# Designing a minibinder against a putative Melvirus endolysin

The target is a putative endolysin from Melvirus, possibly just one domain of it.

Target sequence: MQIKYDYQELKSFIHELLDKISIASNRPGIYKSHVAEVLLMIAAHESKGTEYREQLGGGPAKGIFQIEPETHDSIWDNSDIIHEVAKSCGIRRNVDLLENDDVYSVFMARMYIAMDSNPCPKPPSYKNMAKYCKEYWNRTGKATWEKYNDDYMAYKRGDI

Starting binder: KKKKYRATLSEFSEKLKSLEEKFGIAKPSFEQAKRPGYVSFEVFDPGNKKTHTFYAKRLDDDDFYEVEYIESDDDDDE

Here is the predicted structure of the unmutated complex.
Amino acid sequence: MQIKYDYQELKSFIHELLDKISIASNRPGIYKSHVAEVLLMIAAHESKGTEYREQLGGGPAKGIFQIEPETHDSIWDNSDIIHEVAKSCGIRRNVDLLENDDVYSVFMARMYIAMDSNPCPKPPSYKNMAKYCKEYWNRTGKATWEKYNDDYMAYKRGDI
Amino acid sequence: KKKKYRATLSEFSEKLKSLEEKFGIAKPSFEQAKRPGYVSFEVFDPGNKKTHTFYAKRLDDDDFYEVEYIESDDDDDE
Repeated sequence: MQIKYDYQELKSFIHELLDKISIASNRPGIYKSHVAEVLLMIAAHESKGTEYREQLGGGPAKGIFQIEPETHDSIWDNSDIIHEVAKSCGIRRNVDLLENDDVYSVFMARMYIAMDSNPCPKPPSYKNMAKYCKEYWNRTGKATWEKYNDDYMAYKRGDI
Repeated sequence: KKKKYRATLSEFSEKLKSLEEKFGIAKPSFEQAKRPGYVSFEVFDPGNKKTHTFYAKRLDDDDFYEVEYIESDDDDDE
């Protein structure tokens, strides 16, 4: 049975997990509250938080962030920091974990946005966070930044 | 045995790494902490069968933590 988190539960899970990774790797930049909030917005958009972990309609994307295996492999092959961070955390590369291991999924999503040289925007602007998600996470996709913002707010309200 | 202290992220990380290097089996647990607002790390010392448990609370977004350290004779994994 797949675990479903409401907004507060998933928020706490992501924030605490990034804090642990930051401490384990001695990398303070891995956890900032606004970075965790960007990941939360992505999960709200991609899977309604934790509603599903397989791609609707049968495509290859997996887990609460809907990461494709090809993207997963590209992150491991090209990230400057992933091997050291993973070693510090006892995480091993395993694409089979993407679908149902939420720890692995958060780790992979975090390592993906760490490859972006542009800083995640800070509150109070959820609009700017949503534009960042569109620009970096979903650059070539059909979703709009407004959709990311709307999905985050719907998840926060408990509507999804 | 129980101690509270403040540490920077680097000091806390180096303490955890020192324990891992000394015992060779220490990795942080990714299970959620039993205390709201805290993260936890456990390191088992097989030589004396003690568990070093750290509860850490981030002080704001800075690199400072309030750390509570607990040492127990944890033969009780039941």

Every structure and binding effect described here is computed, and none has been measured.

## The loop after the first helix

The first variant changes binder Glu31, whose backbone hydrogen-bonds to target Lys20, to Lys. Predicted binding is essentially unchanged, and the starting binder remains the working design. The bond survives the charge reversal, probably because it does not involve the side chain.

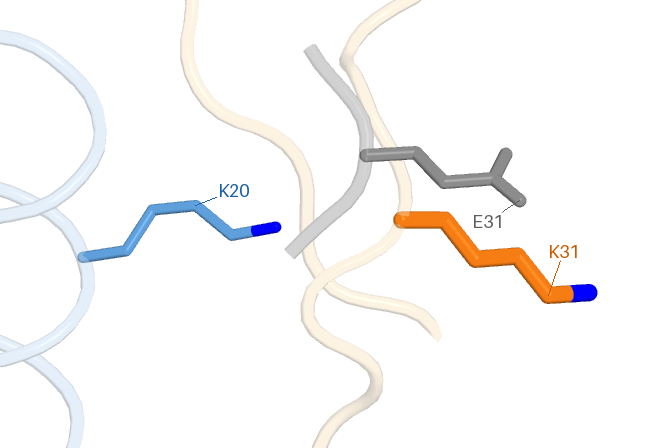
Glu31 to Lys beside target Lys20, with the old side chain gray, the new one orange and the target blue. Throughout, dashed lines are the polar contacts of just the one model drawn; the text goes by what most predictions agree on, which may be fewer bonds.

Next come Lys27 to Asn, Pro28 to Val and Ala33 to Met. Lys27 hydrogen-bonds to the backbone of target Lys87 and rests on Gly90, while the other two only graze the target. Predicted binding is greatly reduced, and the variant is dropped. It has no reliable pose; losing the proline may loosen the loop, but any of the three could be responsible.

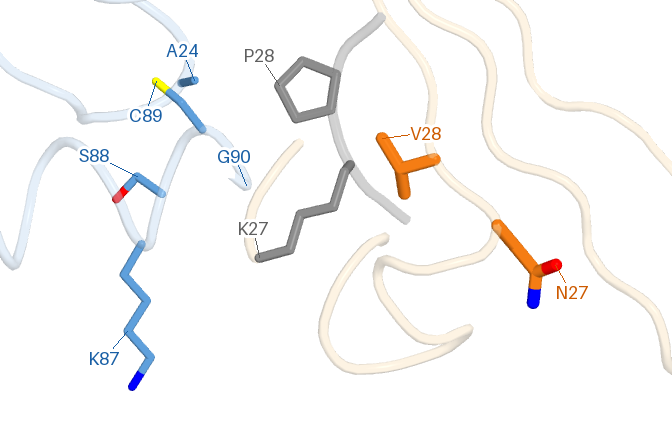
Lys27 to Asn and Pro28 to Val, overlaid on the earlier pose, with target Ala24 and Lys87 to Gly90.

Lys27 to His is combined with two helix mutations, Ser10 to Lys and Phe12 to Leu. Ser10 brushes target Asn26, and Phe12 lies against target Ile23. This variant is predicted to bind better and becomes the working design. The helix contacts persist, while His27 gives up the hydrogen bond and sits against target Cys89 and Gly90. Its ring may suit that patch, though its share of the gain is unknown.

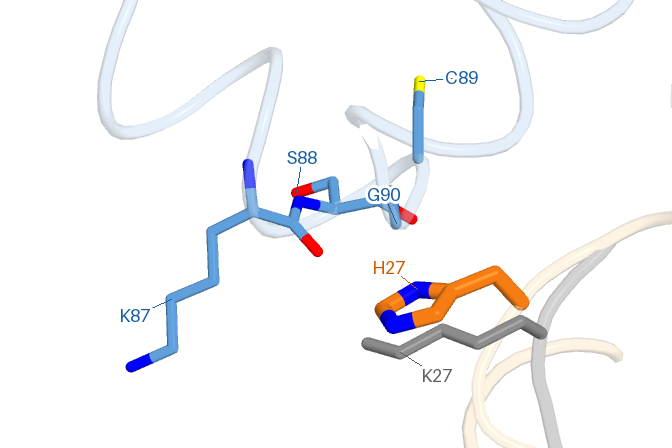
Lys27 to His beside target Lys87, Ser88, Cys89 and Gly90.

Glu31 to Ala revisits the backbone contact with target Lys20, together with Phe64 to Thr at a strand position with no lasting target contact. Predicted binding is improved, and both are carried forward. Ala31 only skims Lys20 in this model, and Thr64 makes no steady contact. Binder Asp63 gains a salt bridge to target Lys32, so the benefit may be indirect.

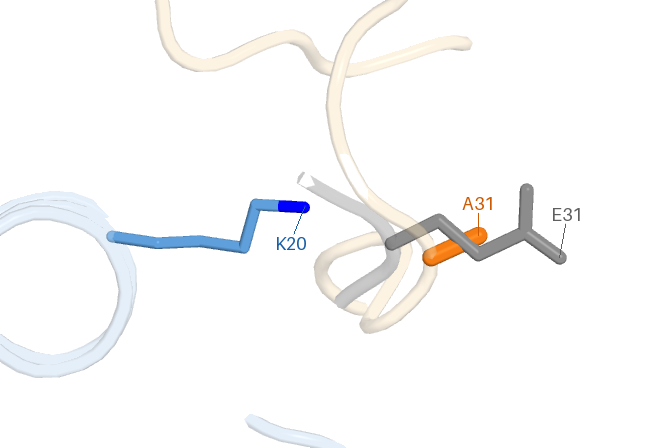
Glu31 to Ala beside target Lys20.

## The first helix and the neighbouring strands

Binder Leu9 nestles among target Ser22, Ile23, Asn26 and Pro28, and strand residue Val39 lies on target Glu16 and Lys20. Leu9 to Val with Val39 to Leu is predicted to impair binding severely, so neither is kept. Leu39 adds target Asp19, but Val9 no longer reaches Ser22 or Ile23. The shorter side chain may leave this patch underfilled.

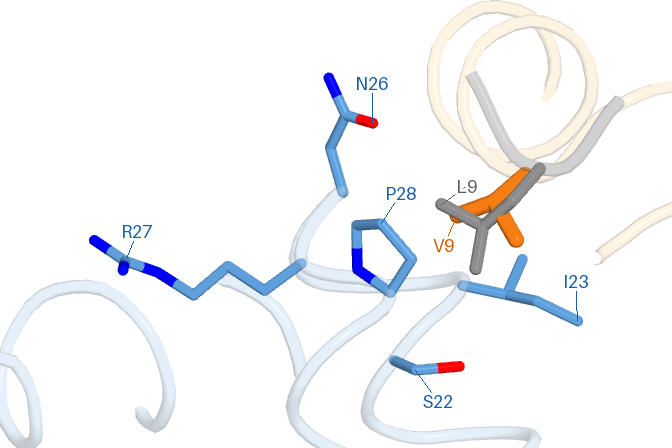
Leu9 to Val with target Ser22, Ile23, Asn26, Arg27 and Pro28.

The next variant pairs Ser13 to Glu with Leu16 to Ile. Ser13 hydrogen-bonds to the backbone of target Ile23 and touches Asn26, while Leu16 hardly meets Ile23. The pair is predicted to bind much worse and is discarded. No dependable pose emerges, but a carboxylate could not replace serine as a donor to a backbone carbonyl, which is one possible cause.

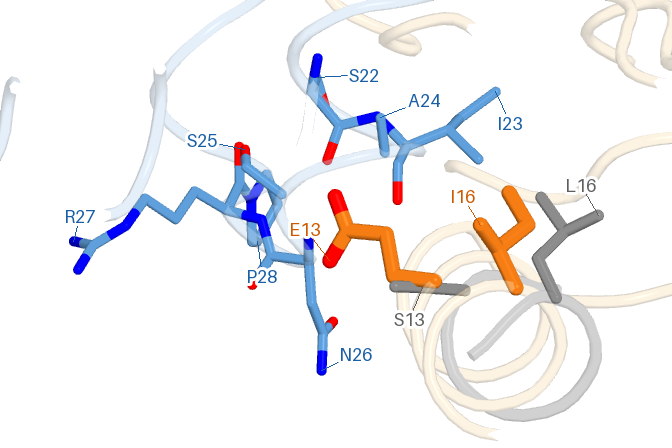
Ser13 to Glu and Leu16 to Ile, overlaid on the earlier pose, with target Ser22 to Pro28.

Ser13 to His comes with Arg58 to His, replacing a strand residue that forms a salt bridge with target Asp19 and leans on Tyr31. Predicted binding is reduced, and the working design stays. His13 hydrogen-bonds to the target backbone at Ile23 and Ala24. His58 still touches Asp19 and Tyr31, but a hydrogen bond replaces the salt bridge, plausibly a poor trade for a mostly uncharged ring.

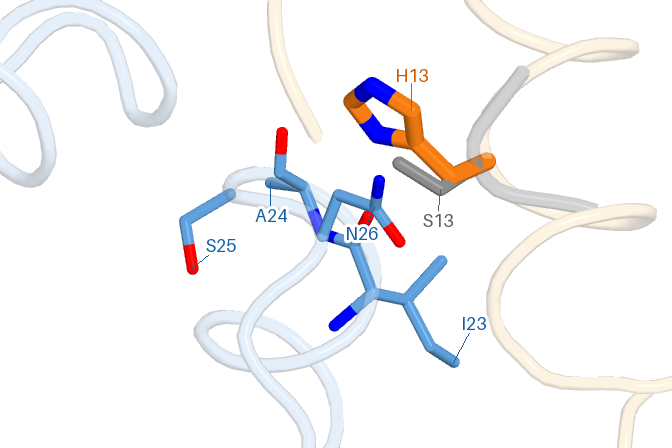
Ser13 to His with target Ile23, Ala24, Ser25 and Asn26.

Leu9 to Arg, on its own, alters the residue lying among target Ser22, Ile23, Asn26 and Pro28. It is predicted to impair binding and is not retained. Arg9 keeps those contacts and adds hydrogen bonds to Asn26, while binder Asp63 loses its salt bridge to target Lys32. The new bonds may not repay that loss or the cost of placing a charge on a partly nonpolar patch.

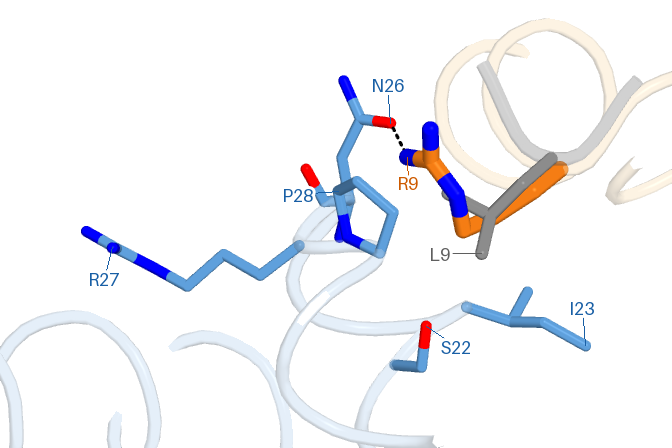
Leu9 to Arg with target Ser22, Ile23, Asn26, Arg27 and Pro28.

## The patch around target Leu17 and Cys89

In the working design, binder Phe30 presses against target Leu17 and Cys89. With Phe30 to Trp, predicted binding is about the same, and Phe stays. Trp30 also reaches target Lys20 and Ile21 and hydrogen-bonds to the Cys89 backbone. The site evidently accommodates a larger ring, but the added contacts bring no clear gain.

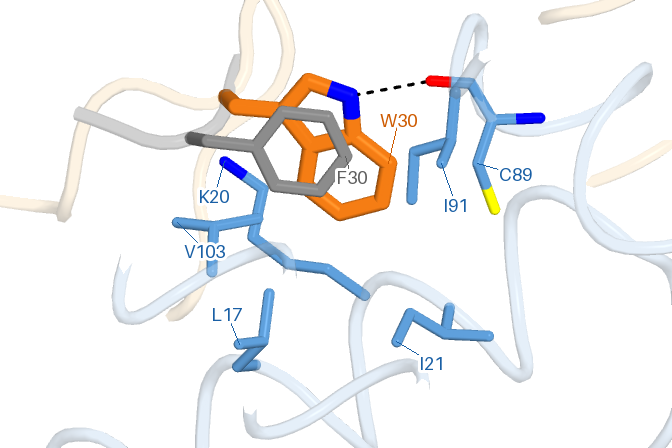
Phe30 to Trp with target Leu17, Lys20, Ile21, Cys89, Ile91 and Val103.

Phe30 to Ile is then paired with Tyr65 to Gly. Tyr65, on a strand, hydrogen-bonds to target Asp19 and lies across Asp19 and Ile23. Predicted binding is sharply reduced, and the pair is set aside. The model finds no convincing pose. Glycine removes the tyrosine's side-chain contacts and tends to destabilize strands, so Ile30 need not be the cause.

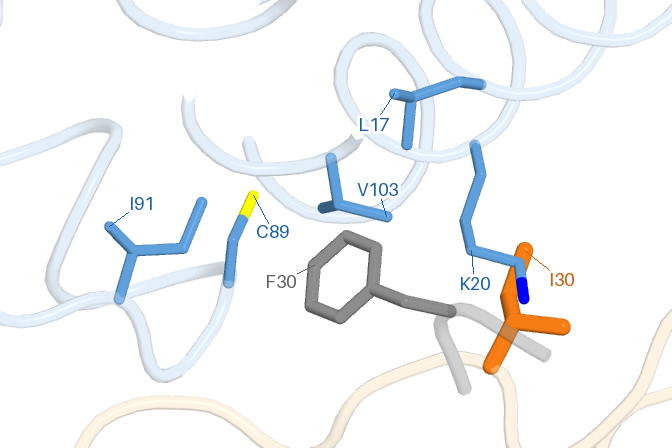
Phe30 to Ile, overlaid on the earlier pose, with target Leu17, Lys20, Cys89, Ile91 and Val103.

Another variant combines Phe30 to Leu with Val39 to Gln, at the strand contact with target Glu16 and Lys20. It is predicted to bind far worse and is left behind. Its pose is too uncertain to interpret. Leucine might fit poorly, or glutamine might support the strand less well than valine.

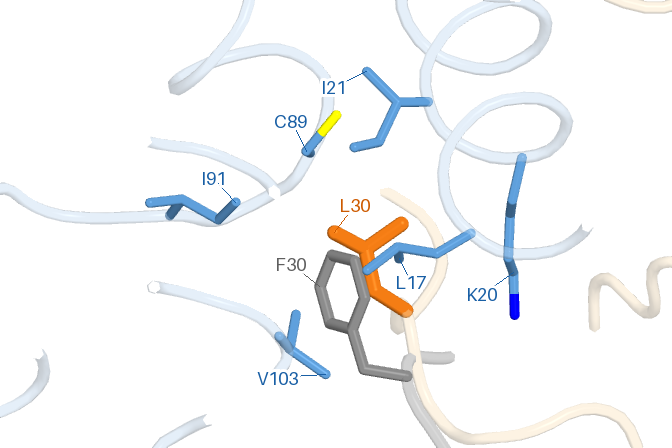
Phe30 to Leu with target Leu17, Lys20, Ile21, Cys89, Ile91 and Val103.

Phe30 to Met changes only the side chain facing target Leu17 and Cys89. It is predicted to improve binding and joins the working design. Met30 keeps both contacts and extends to target Lys20 and Val103, while binder Ser13 settles against target Ile23. A flexible, unbranched chain probably follows this hydrophobic surface better than a rigid ring.

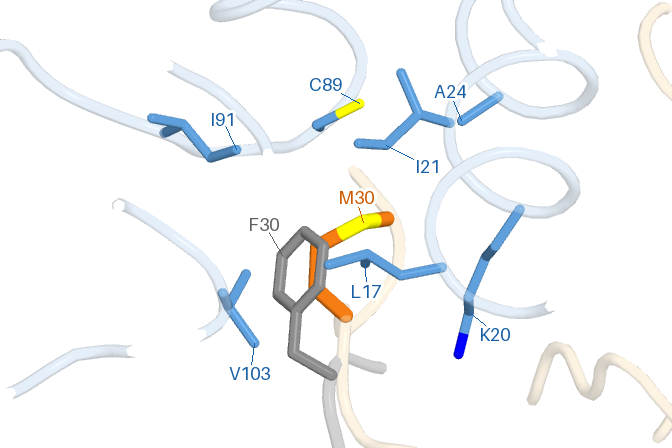
Phe30 to Met with target Leu17, Lys20, Ile21, Ala24, Cys89, Ile91 and Val103.

## Along the target helix from Glu16 to Ala24

Val39 to Leu returns, now with Val43 to Ile and Gly47 to Ile. Only Val39 has steady target contacts, with Glu16 and Lys20. Predicted binding is reduced, and none of the three is kept. Leu39 again adds target Asp19, but binder Gly37 loses its backbone bond to target Glu16 and binder Pro28 leaves target Ala24. Leucine may shift the neighbouring loops, although it is never tested alone.

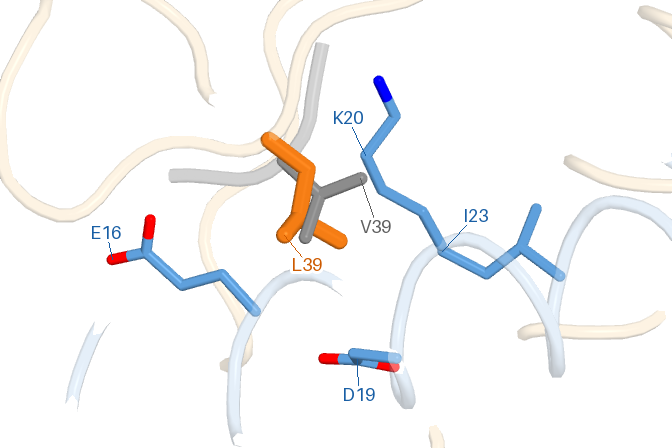
Val39 to Leu with target Glu16, Asp19, Lys20 and Ile23.

Ser13 to Val is tried with Ala31 to Glu. Ser13 hydrogen-bonds to the backbone of target Ile23, and the Ala31 backbone now bonds to target Lys20. The variant is predicted to bind much worse and is dropped. No trustworthy pose is found. Since earlier designs tolerate Glu31, suspicion falls on Val13, whose side chain cannot hydrogen-bond.

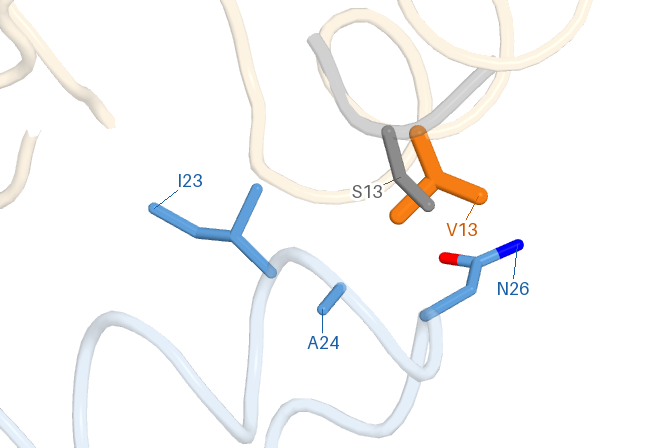
Ser13 to Val, overlaid on the earlier pose, with target Ile23, Ala24 and Asn26.

Binder Pro28 rests on target Ala24, and strand residue Phe41 covers target Lys20 and Ile23. Pro28 to Val with Phe41 to Val greatly reduces predicted binding, so the working design stands. Val28 touches Lys20 and Ala24, but Val41 has no stable contact, and binder His27 leaves target Cys89 and Gly90. Both the missing ring and a rearranged loop could contribute.

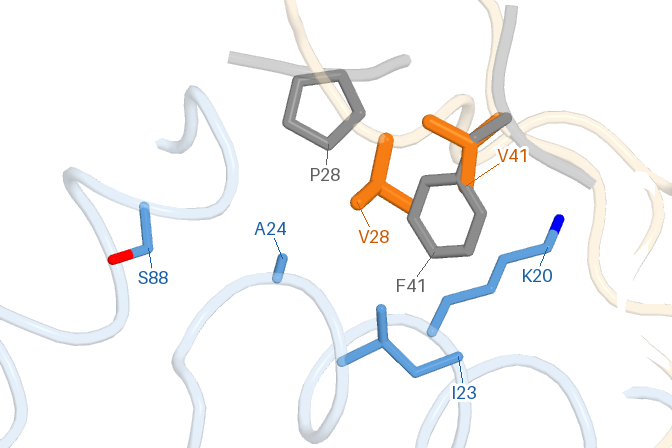
Pro28 to Val and Phe41 to Val with target Lys20, Ile23, Ala24 and Ser88.

Leu9 to Gln, Leu16 to Tyr and Tyr65 to Trp all alter residues around target Ile23, which Leu9 and Tyr65 contact closely and Leu16 only grazes. Together they are predicted to impair binding heavily and are not adopted. Gln9 hydrogen-bonds to target Ser22 but loses Asn26 and Pro28, and Tyr16 meets target Ala24. Trp65 keeps the packing but lacks the hydrogen bond to target Asp19. Either loss may matter.

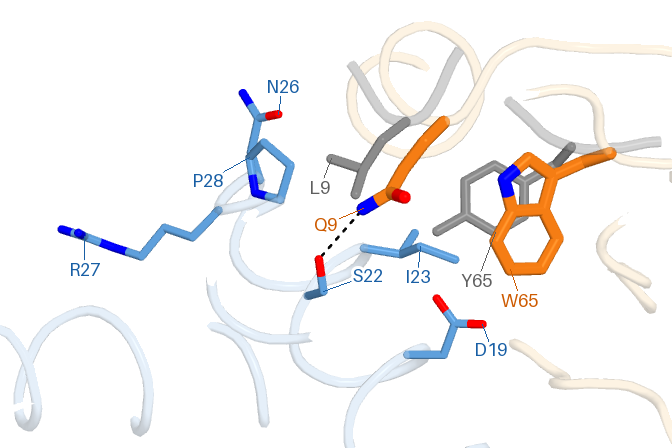
Leu9 to Gln and Tyr65 to Trp with target Asp19, Ser22, Ile23, Asn26, Arg27 and Pro28.

Tyr38 to Lys changes a loop residue that scarcely touches target Glu16. Predicted binding is greatly reduced, and Tyr stays. The variant has no reliable pose, which so slight a contact does not explain. Tyr38 may instead support the binder's own fold.

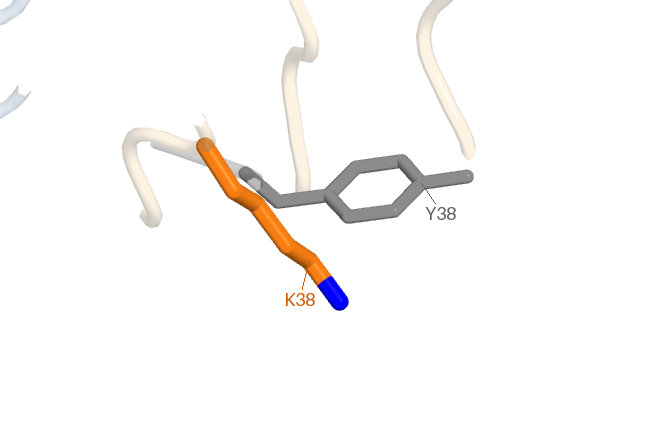
Tyr38 to Lys, overlaid on the earlier pose, with no target residue near enough to draw.

## The final design

The best design is the Met30 variant, which is predicted to bind far better than the starting binder. It carries Ser10 to Lys, Phe12 to Leu, Lys27 to His, Phe30 to Met, Glu31 to Ala and Phe64 to Thr.

Final binder: KKKKYRATLKELSEKLKSLEEKFGIAHPSMAQAKRPGYVSFEVFDPGNKKTHTFYAKRLDDDDTYEVEYIESDDDDDE

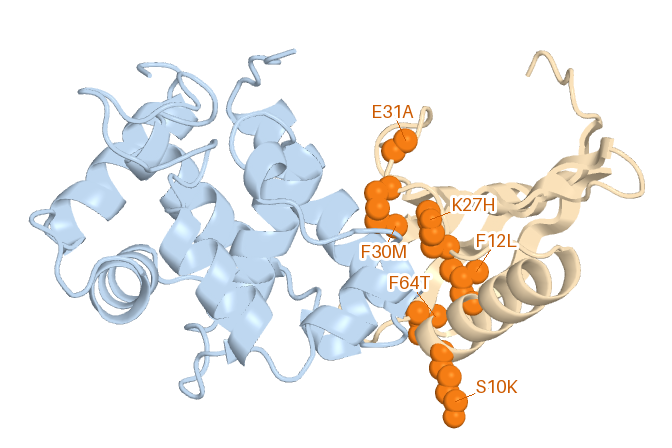
The final complex, with the target pale blue, the binder pale orange and the side chains that differ from the start as orange spheres.

## What the target wants

The predictions favor nonpolar packing around target Lys20 and Ile23, supplied by binder Leu9, Leu12, Val39, Phe41 and Tyr65. At binder position 30, facing target Leu17, Cys89 and Val103, they favor flexible methionine over phenylalanine or tryptophan. His27 covers the adjacent Cys89 and Gly90.

The favored polar contacts are a small donor, binder Ser13, at the target Ile23 backbone; binder Arg58 and Tyr65 at target Asp19; and binder Asp63 at target Lys32. The binder's backbone at Ser29, Ala31 and Ser40 also bonds to target Lys20.

The clearest mutations to avoid are Leu9 to Arg and Tyr38 to Lys, each predicted to impair binding by itself. Replacing binder Ser13, Pro28, Val39, Phe41, Arg58 or Tyr65, or shortening Leu9, also looks risky, though that evidence comes only from combined mutations. Extra hydrogen bonds alone do not ensure better predicted binding, as Arg9 and Trp30 show.